Computed single-residue edits to a nanobody against a BrnT family toxin

The target is a bacterial BrnT family toxin.

Target sequence: MEIEWDEIKRFANLRKHGYDLAEAGMVFETPYLIDLDLRRDYGEDRWIVLGYLKGDLIVLVYTDRGEKARIISLRKATLKERRIYEKRITYRL

Starting nanobody, numbered sequentially: QVQLQESGGGLVQPGGSLRLSCAASGRISPGLMMSWFRQAPGKEREFVATANAGGGGTFYADSVQGRFTVSRDNAKNTVYLQMNSLKPEDTAVYYCAIGRPSIYDPDEIYWGQGTQVTVSS

Co-folded model of the target and the binder:
């Protein structure tokens, strides 16, 4: 999967959360959970992904741009989100 | 709405090979999992293989590990299953699926109609 990002958002995400949007593709290389983000009408489909980046469980938000995923944000998962991941991940077992 | 169509099934001798294809109609997010399941007569549907979005994101049932290879072509919205060293136990209807193991809701999976694979002398 090819990814893209906004460089201003990349810098802001690194400063705010400590994660680099350019590395988001690694999240899709191990088992993950995914939903449409229906919290708002963004005028576009946004996806929320719960998965691993370099040993940390993280939350990734992205939107479709044709054959590319445009990465919007990347942050550490909460304890509640980790419990959801451990309960729901099915294709590892 | 996503619709899936499998093809490539057939009759093959033990030790033979087949390649299954599944084309999806409609727009598919590049982040969704594309998977293969199978159902033998009188048995429940079982997982075979999954192709995640990432280049190294493949997973296999123990019974097919090393013999089957799953791959995907995102430009064509197509998932493939290369089946080598086929055994009579692999005889089943093979279904492709596009789905997401959901964070909040029950898993949402779209199923194809299936293609028959028969491994017999």
């Amino acid at each position: 999967m090819e990814i893209e990002w906004d460089e201003i958002k990349r810098f802001a995400n690194l400063r705010k959360h400590g994660y680099d949007l350019a590395e988001a593709g690694m999240v899709f290389e191990t088992p993950y959970l995914i939903d449409l983000d229906l919290r708002r009408d963004y005028g576009e489909d946004r996806w929320i992904v719960l998965g691993y980046l370099k040993g940390d469980l993280i939350v990734l938000v992205y939107t479709d741009r044709g054959e590319k995923a445009r990465i919007i944000s990347l942050r550490k998962a909460t304890l509640k989100e980790r419990r959801i991941y451990e309960k729901r991940i099915t294709y590892r077992l | 709405q996503v619709q899936l169509q499998e093809s490539g099934g057939g009759l093959v001798q033990p030790g033979g090979s087949l390649r299954l294809s599944c084309a999806a109609s409609g727009r598919i997010s590049p982040g969704l999992m594309m998977s293969w399941f199978r159902q033998a007569p009188g048995k429940e549907r079982e997982f075979v293989a999954t192709a995640n979005a990432g280049g190294g994101g493949t997973f296999y049932a123990d019974s097919v590990q090393g013999r089957f290879t799953v791959s995907r072509d995102n430009a064509k919205n197509t998932v493939y299953l290369q089946m080598n060293s086929l055994k009579p136990e692999d005889t089943a209807v093979y279904y492709c699926a596009i789905g997401r193991p959901s964070i909040y809701d029950p898993d949402e999976i779209y199923w194809g109609q299936g293609t028959q694979v028969t491994v017999s002398s």

Structures and binding effects are computational inferences throughout this document; none of them has been measured.

1. The first step tries the edit N52M in CDR2 of the starting design, which serves as the current lead. The binder's N52 packs against Y32 of the target. Against the current lead, N52M is predicted to leave a poorer binder, and N52 stays. The model finds no dependable placement for M52, so there are no new contacts to interpret, and the cause remains open.

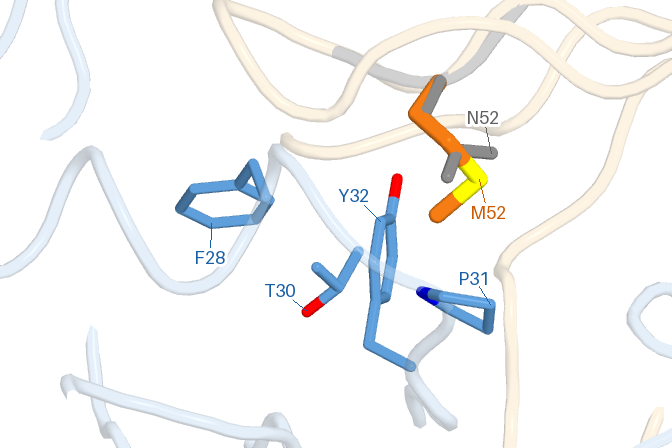
Close-up of N52M laid onto the earlier design's pose, with the old side chain gray, the new one orange and target residues F28, T30, P31 and Y32 blue. Only one of the repeated predictions is pictured each time, with dashes for its possible hydrogen bonds; some don't hold up in repeat predictions, and the text doesn't count them.

2. The next edit is P101E, in CDR3. The binder's P101 packs on target L33 and shares a backbone-to-backbone hydrogen bond with I34. The interaction made by the P101E variant is predicted to gain strength over the current lead, and E101 is carried forward. The backbone bond to I34 remains, while the E101 side chain now hydrogen-bonds to T90 and to its backbone. The likely benefit is that a polar side chain can use hydrogen-bonding groups near the target's C-terminal end that proline cannot.

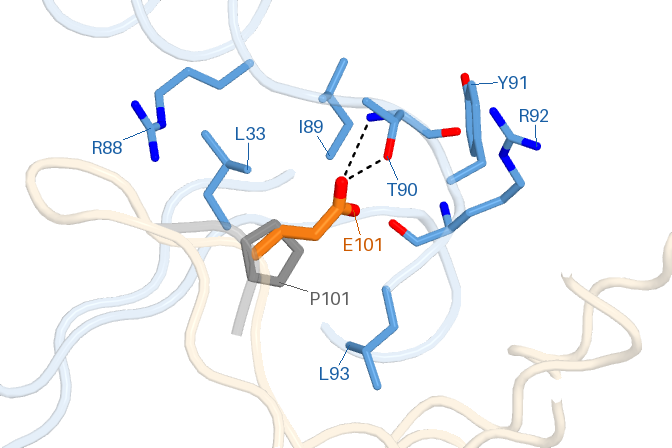
Close-up of P101E, with target residues including L33, T90, Y91 and R92.

3. Step 3 places A97L at the start of CDR3. The binder's A97 only grazes target L93. In the presence of A97L, predicted binding to the target appears diminished, so A97 is kept. The contacts do not readily explain this: L97 packs on L93, and the binder's S35 and T50 both gain hydrogen bonds to the L93 backbone. On the other side of the ledger, S29 loses its hydrogen bond to W47 and P30 its contact with E67.

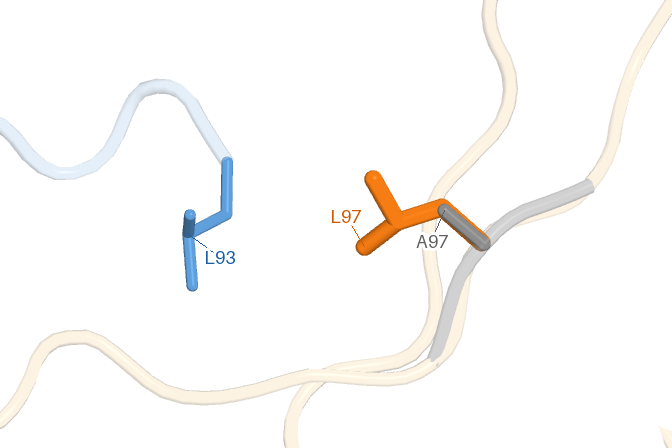
Close-up of A97L beside target residue L93.

4. The edit I103Q falls in the middle of CDR3. The binder's I103 packs among L33, I34, I48 and L50 of the target, and its backbone hydrogen-bonds to D35 and R88. With I103Q entered, binding is predicted to deteriorate sharply relative to the current lead, and I103 is retained. No trustworthy pose emerges for Q103. A plausible reason is polarity: glutamine is a poor match for a largely nonpolar patch that isoleucine fills well.

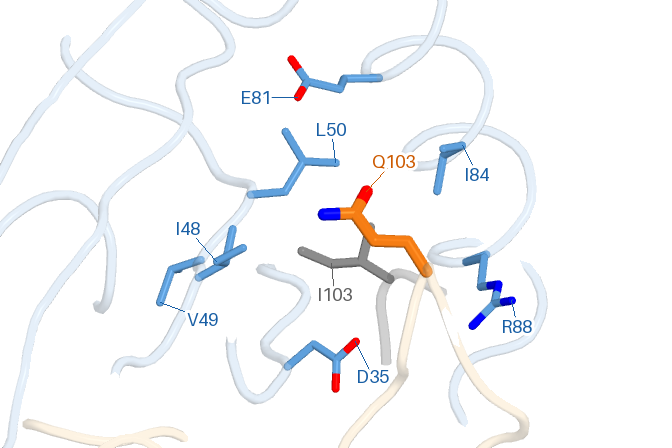
Close-up of I103Q, with target residues including I48, V49, L50 and I84.

5. Step 5 makes the edit D105Q, also in CDR3. The binder's D105 lies close to target D35, which carries the same negative charge, and its backbone hydrogen-bonds to R88. Against the current lead, D105Q is predicted to leave a better binder, and Q105 joins E101 in the lead. The backbone bond to R88 is kept, and I103 gains a contact with V49, although S29 loses its hydrogen bond to W47 and R100 its packing on D35. Relief of the repulsion between two acids is the likely gain.

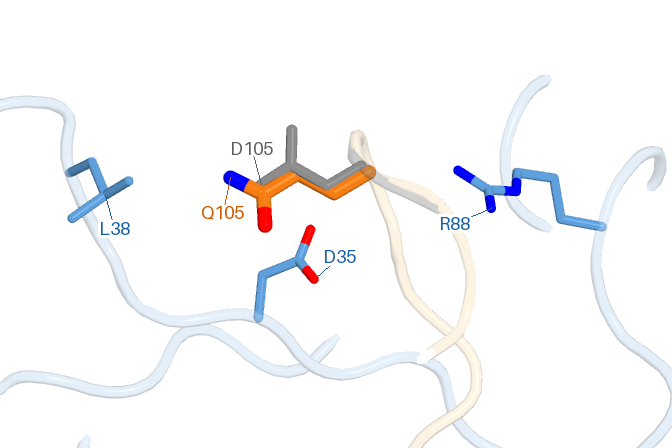
Close-up of D105Q, with target residues D35, L38 and R88.

6. The edit E101P returns position 101 to its starting residue, now alongside Q105. In the current lead, the binder's E101 packs on T90 and Y91, and its side chain hydrogen-bonds to T90 and to the backbone of T90, Y91 and R92; its own backbone pairs with I34. The interaction made by the E101P variant is predicted to lose much of its strength against the current lead, and E101 remains. P101 has no reliable modelled position. Proline cannot replace the side-chain hydrogen bonds of glutamate, which probably accounts for at least part of the loss.

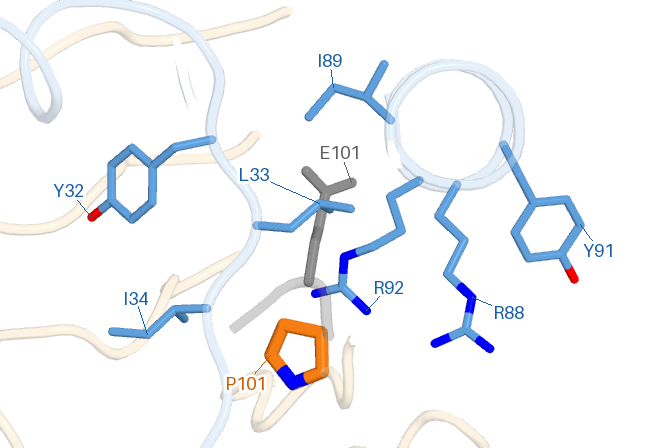
Close-up of E101P, with target residues including I34, R88, Y91 and R92.

7. Step 7 tests G99L in CDR3, where the binder's G99 makes only marginal contact with target L93. In the presence of G99L, predicted binding appears greatly diminished, and G99 stays in the lead. The model gives L99 no settled pose. Leucine is far bulkier than glycine, and there may simply be too little room for it.

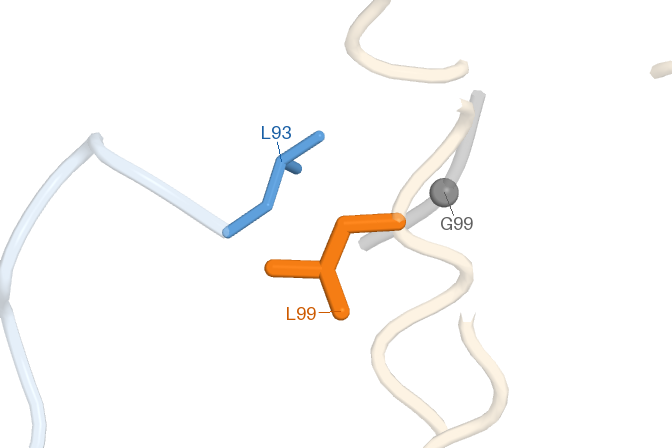
Close-up of G99L laid onto the earlier design's pose, beside target residue L93.

8. The edit N52L revisits the CDR2 position of step 1. The binder's N52 still packs only on target Y32. With N52L entered, binding is predicted to improve relative to the current lead, and L52 is carried forward with E101 and Q105. L52 packs on T30, P31 and Y32 together, and Q105 gains a contact with D35, while A53 gives up its contact with M1. The wider nonpolar contact is the probable source of the gain.

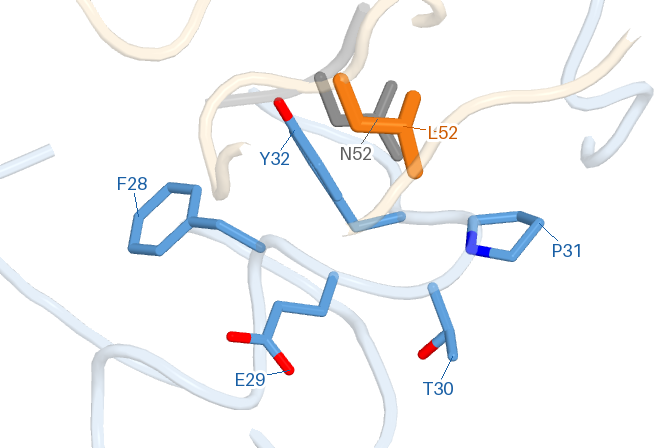
Close-up of N52L, with target residues including T30, P31 and Y32.

9. Step 9 repeats G99L, this time with L52 in place. The binder's G99 again does little more than brush target L93. Against the current lead, G99L is predicted to leave a poorer binder, and G99 is kept. L99 forms no lasting contact of its own. L32 gains packing on I34 and W47, but M33 loses L93, F47 loses R92 and R100 loses W47. As before, the added bulk seems to bring no useful contact and may disturb its neighbours.

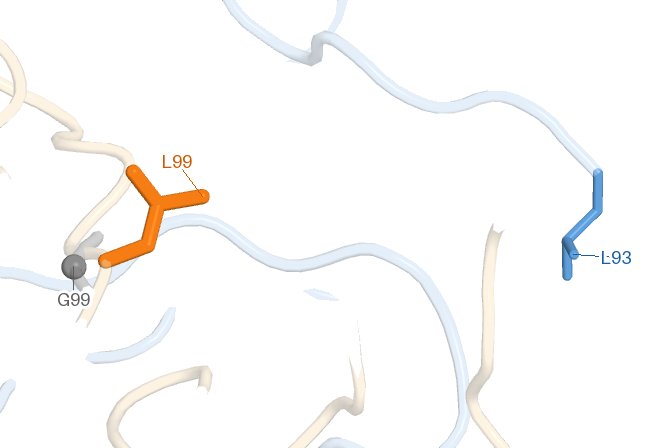
Close-up of G99L beside target residue L93, in the design carrying L52.

10. The edit D107E lengthens an acidic side chain near the end of CDR3. The binder's D107 forms a salt bridge with target R88. The interaction made by the D107E variant is predicted to lose strength against the current lead, and D107 remains. E107 keeps the negative charge but not the salt bridge, and just touches L93; the backbone bond from Q105 to R88 also disappears. The length of the side chain therefore appears to matter as well as its charge.

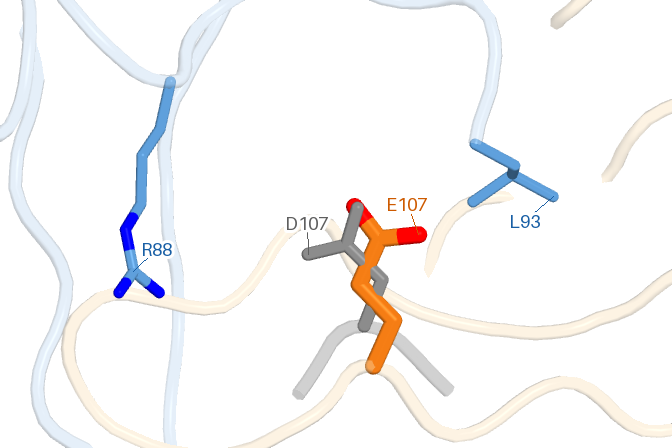
Close-up of D107E, with target residues R88 and L93.

11. Step 11 introduces S102R in CDR3. The binder's S102 hydrogen-bonds to target D35 through its side chain and to R88 through its backbone. In the presence of S102R, predicted binding appears diminished, so S102 is retained. R102 does form a salt bridge with D35, but the binder's R100 loses its own salt bridge to the same residue, and S29 loses its hydrogen bond to Y62. The new arginine may largely replace an existing charge pairing rather than add one.

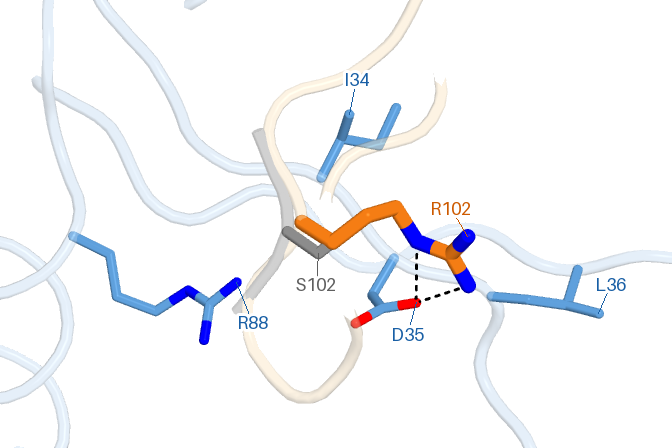
Close-up of S102R, with target residues I34, D35, L36 and R88.

12. The edit L52M exchanges one nonpolar side chain for another in CDR2. The binder's L52 packs on target T30, P31 and Y32. With L52M entered, binding is predicted to deteriorate badly relative to the current lead, and L52 stays. M52 keeps only Y32, and contacts with Y91 made by F59 and E101 are lost as well. Hydrophobicity alone thus seems insufficient here; the side chain's shape probably counts too.

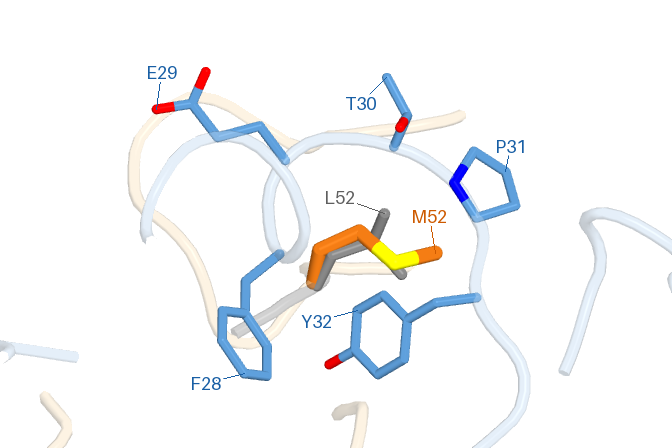
Close-up of L52M, with target residues including T30, P31 and Y32.

13. Step 13 makes the edit P106A in CDR3, where the binder's P106 has only slight contact with target R88. Against the current lead, P106A is predicted to leave a poorer binder, and P106 is kept. A106 touches R88 just as lightly. The recorded losses lie at neighbours: E101 no longer hydrogen-bonds to the Y91 backbone, and Q105 no longer packs on D35. Proline's stiffness may help hold this loop, but the contacts do not settle the point.

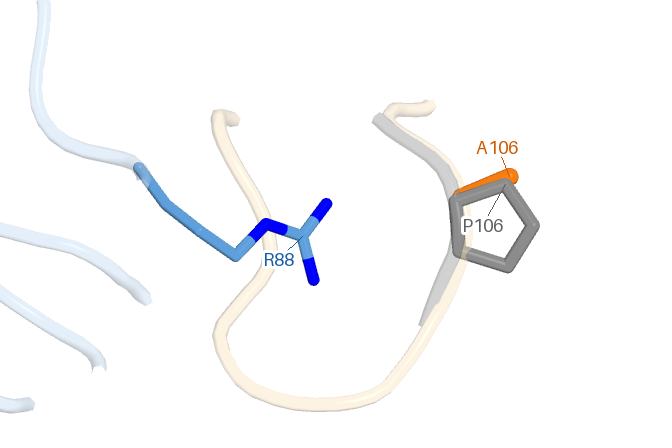
Close-up of P106A beside target residue R88.

14. The edit S102G removes the side chain at position 102. The binder's S102 still bonds to target D35 through that side chain and to R88 through its backbone. The interaction made by the S102G variant is predicted to lose much of its strength against the current lead, and S102 remains. G102 keeps the backbone bond to R88 but has nothing to offer D35, the likeliest reason for the drop; L52 also loses its contact with P31.

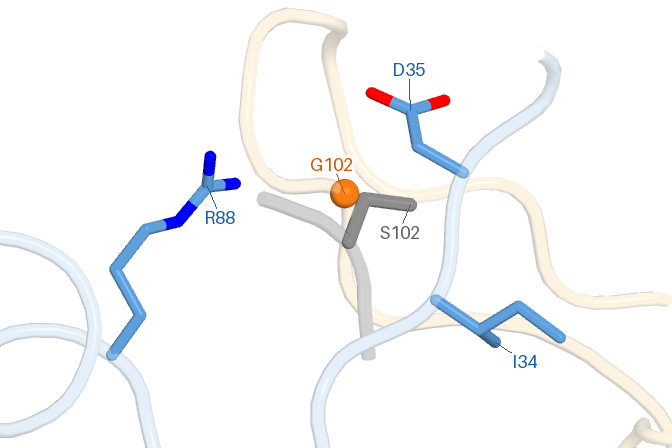
Close-up of S102G, with target residues I34, D35 and R88.

15. Step 15 places G56L in CDR2, where the binder's G56 has a faint contact with target E29. In the presence of G56L, predicted binding appears greatly diminished, and G56 stays. L56 cannot be placed with any confidence. A large nonpolar side chain is probably unwelcome beside a charged glutamate.

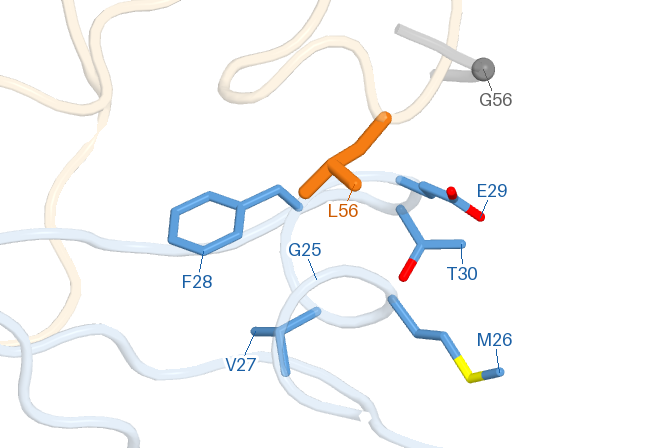
Close-up of G56L laid onto the earlier design's pose, with target residues including F28, E29 and T30.

16. The edit E101R reverses the charge at position 101. The binder's E101 packs on target T90 and Y91, hydrogen-bonds to T90 and to the backbone of T90 and Y91, and pairs with I34 through its own backbone. With E101R entered, binding is predicted to improve relative to the current lead, and R101 is carried forward with L52 and Q105. R101 keeps the I34 pairing, packs on T90 and L93, and hydrogen-bonds to the backbone of R92 and L93. S35 and F47 gain contacts with L93 and Y91, though Q105 loses its backbone bond to R88. Arginine's longer reach along this end of the target is a reasonable explanation.

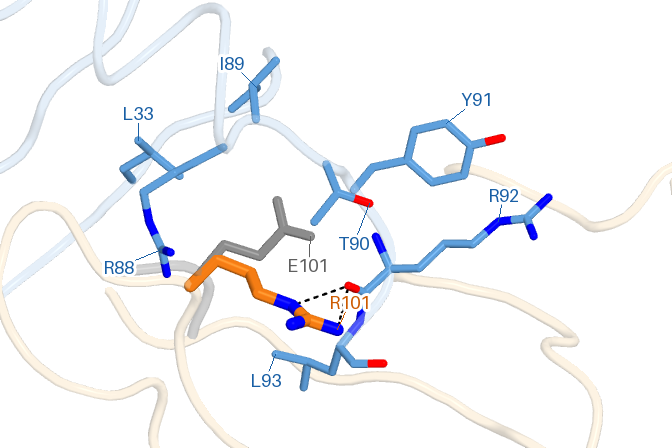
Close-up of E101R, with target residues including T90, Y91, R92 and L93.

17. Step 17 tries A53P in CDR2. The binder's A53 packs on target F28, and its backbone hydrogen-bonds to Y32. Against the current lead, A53P is predicted to leave a far poorer binder, and A53 is retained. P53 packs on Y32 but loses both the F28 contact and the backbone bond, and S29 loses its hydrogen bonds to Y62 and D64. Proline's backbone has less capacity for hydrogen bonding, which fits the loss at Y32.

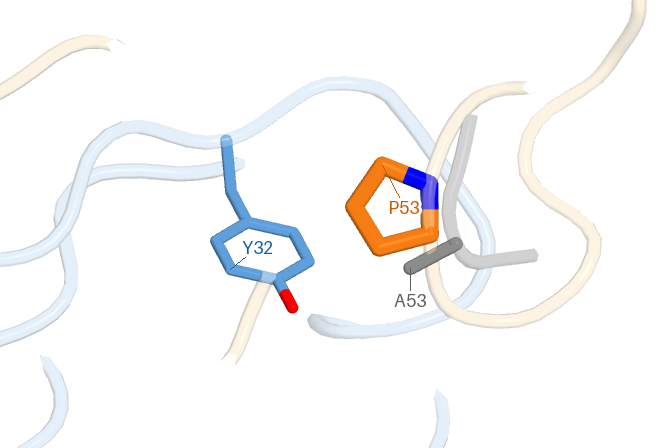
Close-up of A53P, with the old binder laid onto the new pose, beside target residue Y32.

18. The edit S102Y puts an aromatic ring at position 102. The binder's S102 hydrogen-bonds to target D35, and its backbone to R88. The interaction made by the S102Y variant is predicted to lose much of its strength against the current lead, and S102 stays. Y102 packs on I34 and D35 and keeps the backbone bond to R88, but the hydrogen bond to D35 is gone, as are S29's contacts with W47, Y62 and D64. The bulky ring appears to be a poor substitute for a small polar group.

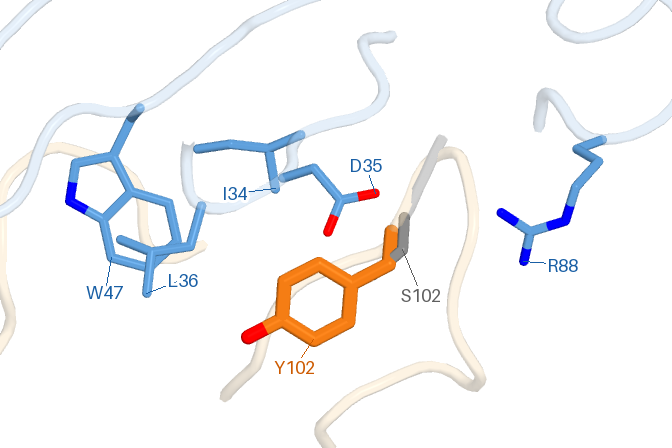
Close-up of S102Y, with target residues including I34, D35, W47 and R88.

The best design overall is therefore the one reached at step 16, which differs from the start by N52L/P101R/D105Q and is predicted to bind far better than it. Whether it binds in reality is unknown.

Final sequence: QVQLQESGGGLVQPGGSLRLSCAASGRISPGLMMSWFRQAPGKEREFVATALAGGGGTFYADSVQGRFTVSRDNAKNTVYLQMNSLKPEDTAVYYCAIGRRSIYQPDEIYWGQGTQVTVSS

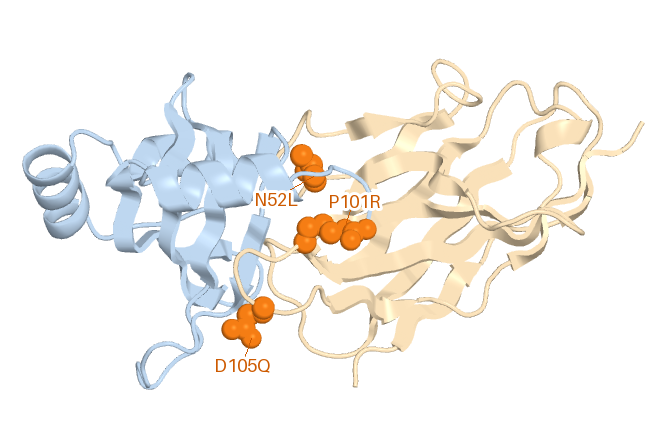
The whole final complex, with the target pale blue, the binder pale orange and the side chains that differ from the start shown as orange spheres.

What this target wants from a binder

The predictions favor a CDR3 that combines a nonpolar centre with polar flanks. At position 103, isoleucine suits the target's L33, I48, L50 and I84, and glutamine is to be avoided. At 102, a small side chain that hydrogen-bonds to D35 is preferred; glycine, arginine and tyrosine all fare worse. At 101, a long polar side chain that reaches the backbone near the target's C-terminal end is favored. Glutamate and arginine both improve on what precedes them, so the sign of the charge seems less important than reach and hydrogen bonding, and proline is a poor choice.

Charge matters nearer D35 and R88. A neutral glutamine at 105 is favored over an aspartate facing D35, while aspartate at 107 pairs with R88 better than the longer glutamate does.

In CDR2, leucine at 52 covers T30, P31 and Y32; methionine fares worse in both designs where it is tried. Alanine at 53 is favored over proline. Bulk is best avoided at G56, G99 and A97, even where it adds a contact, and P106 is better left alone, though the reasons at 97 and 106 remain uncertain. Other contacts, such as those of S29 with Y62 and D64 and of R100 with D35, look useful in the final model, but no edit tests those positions directly.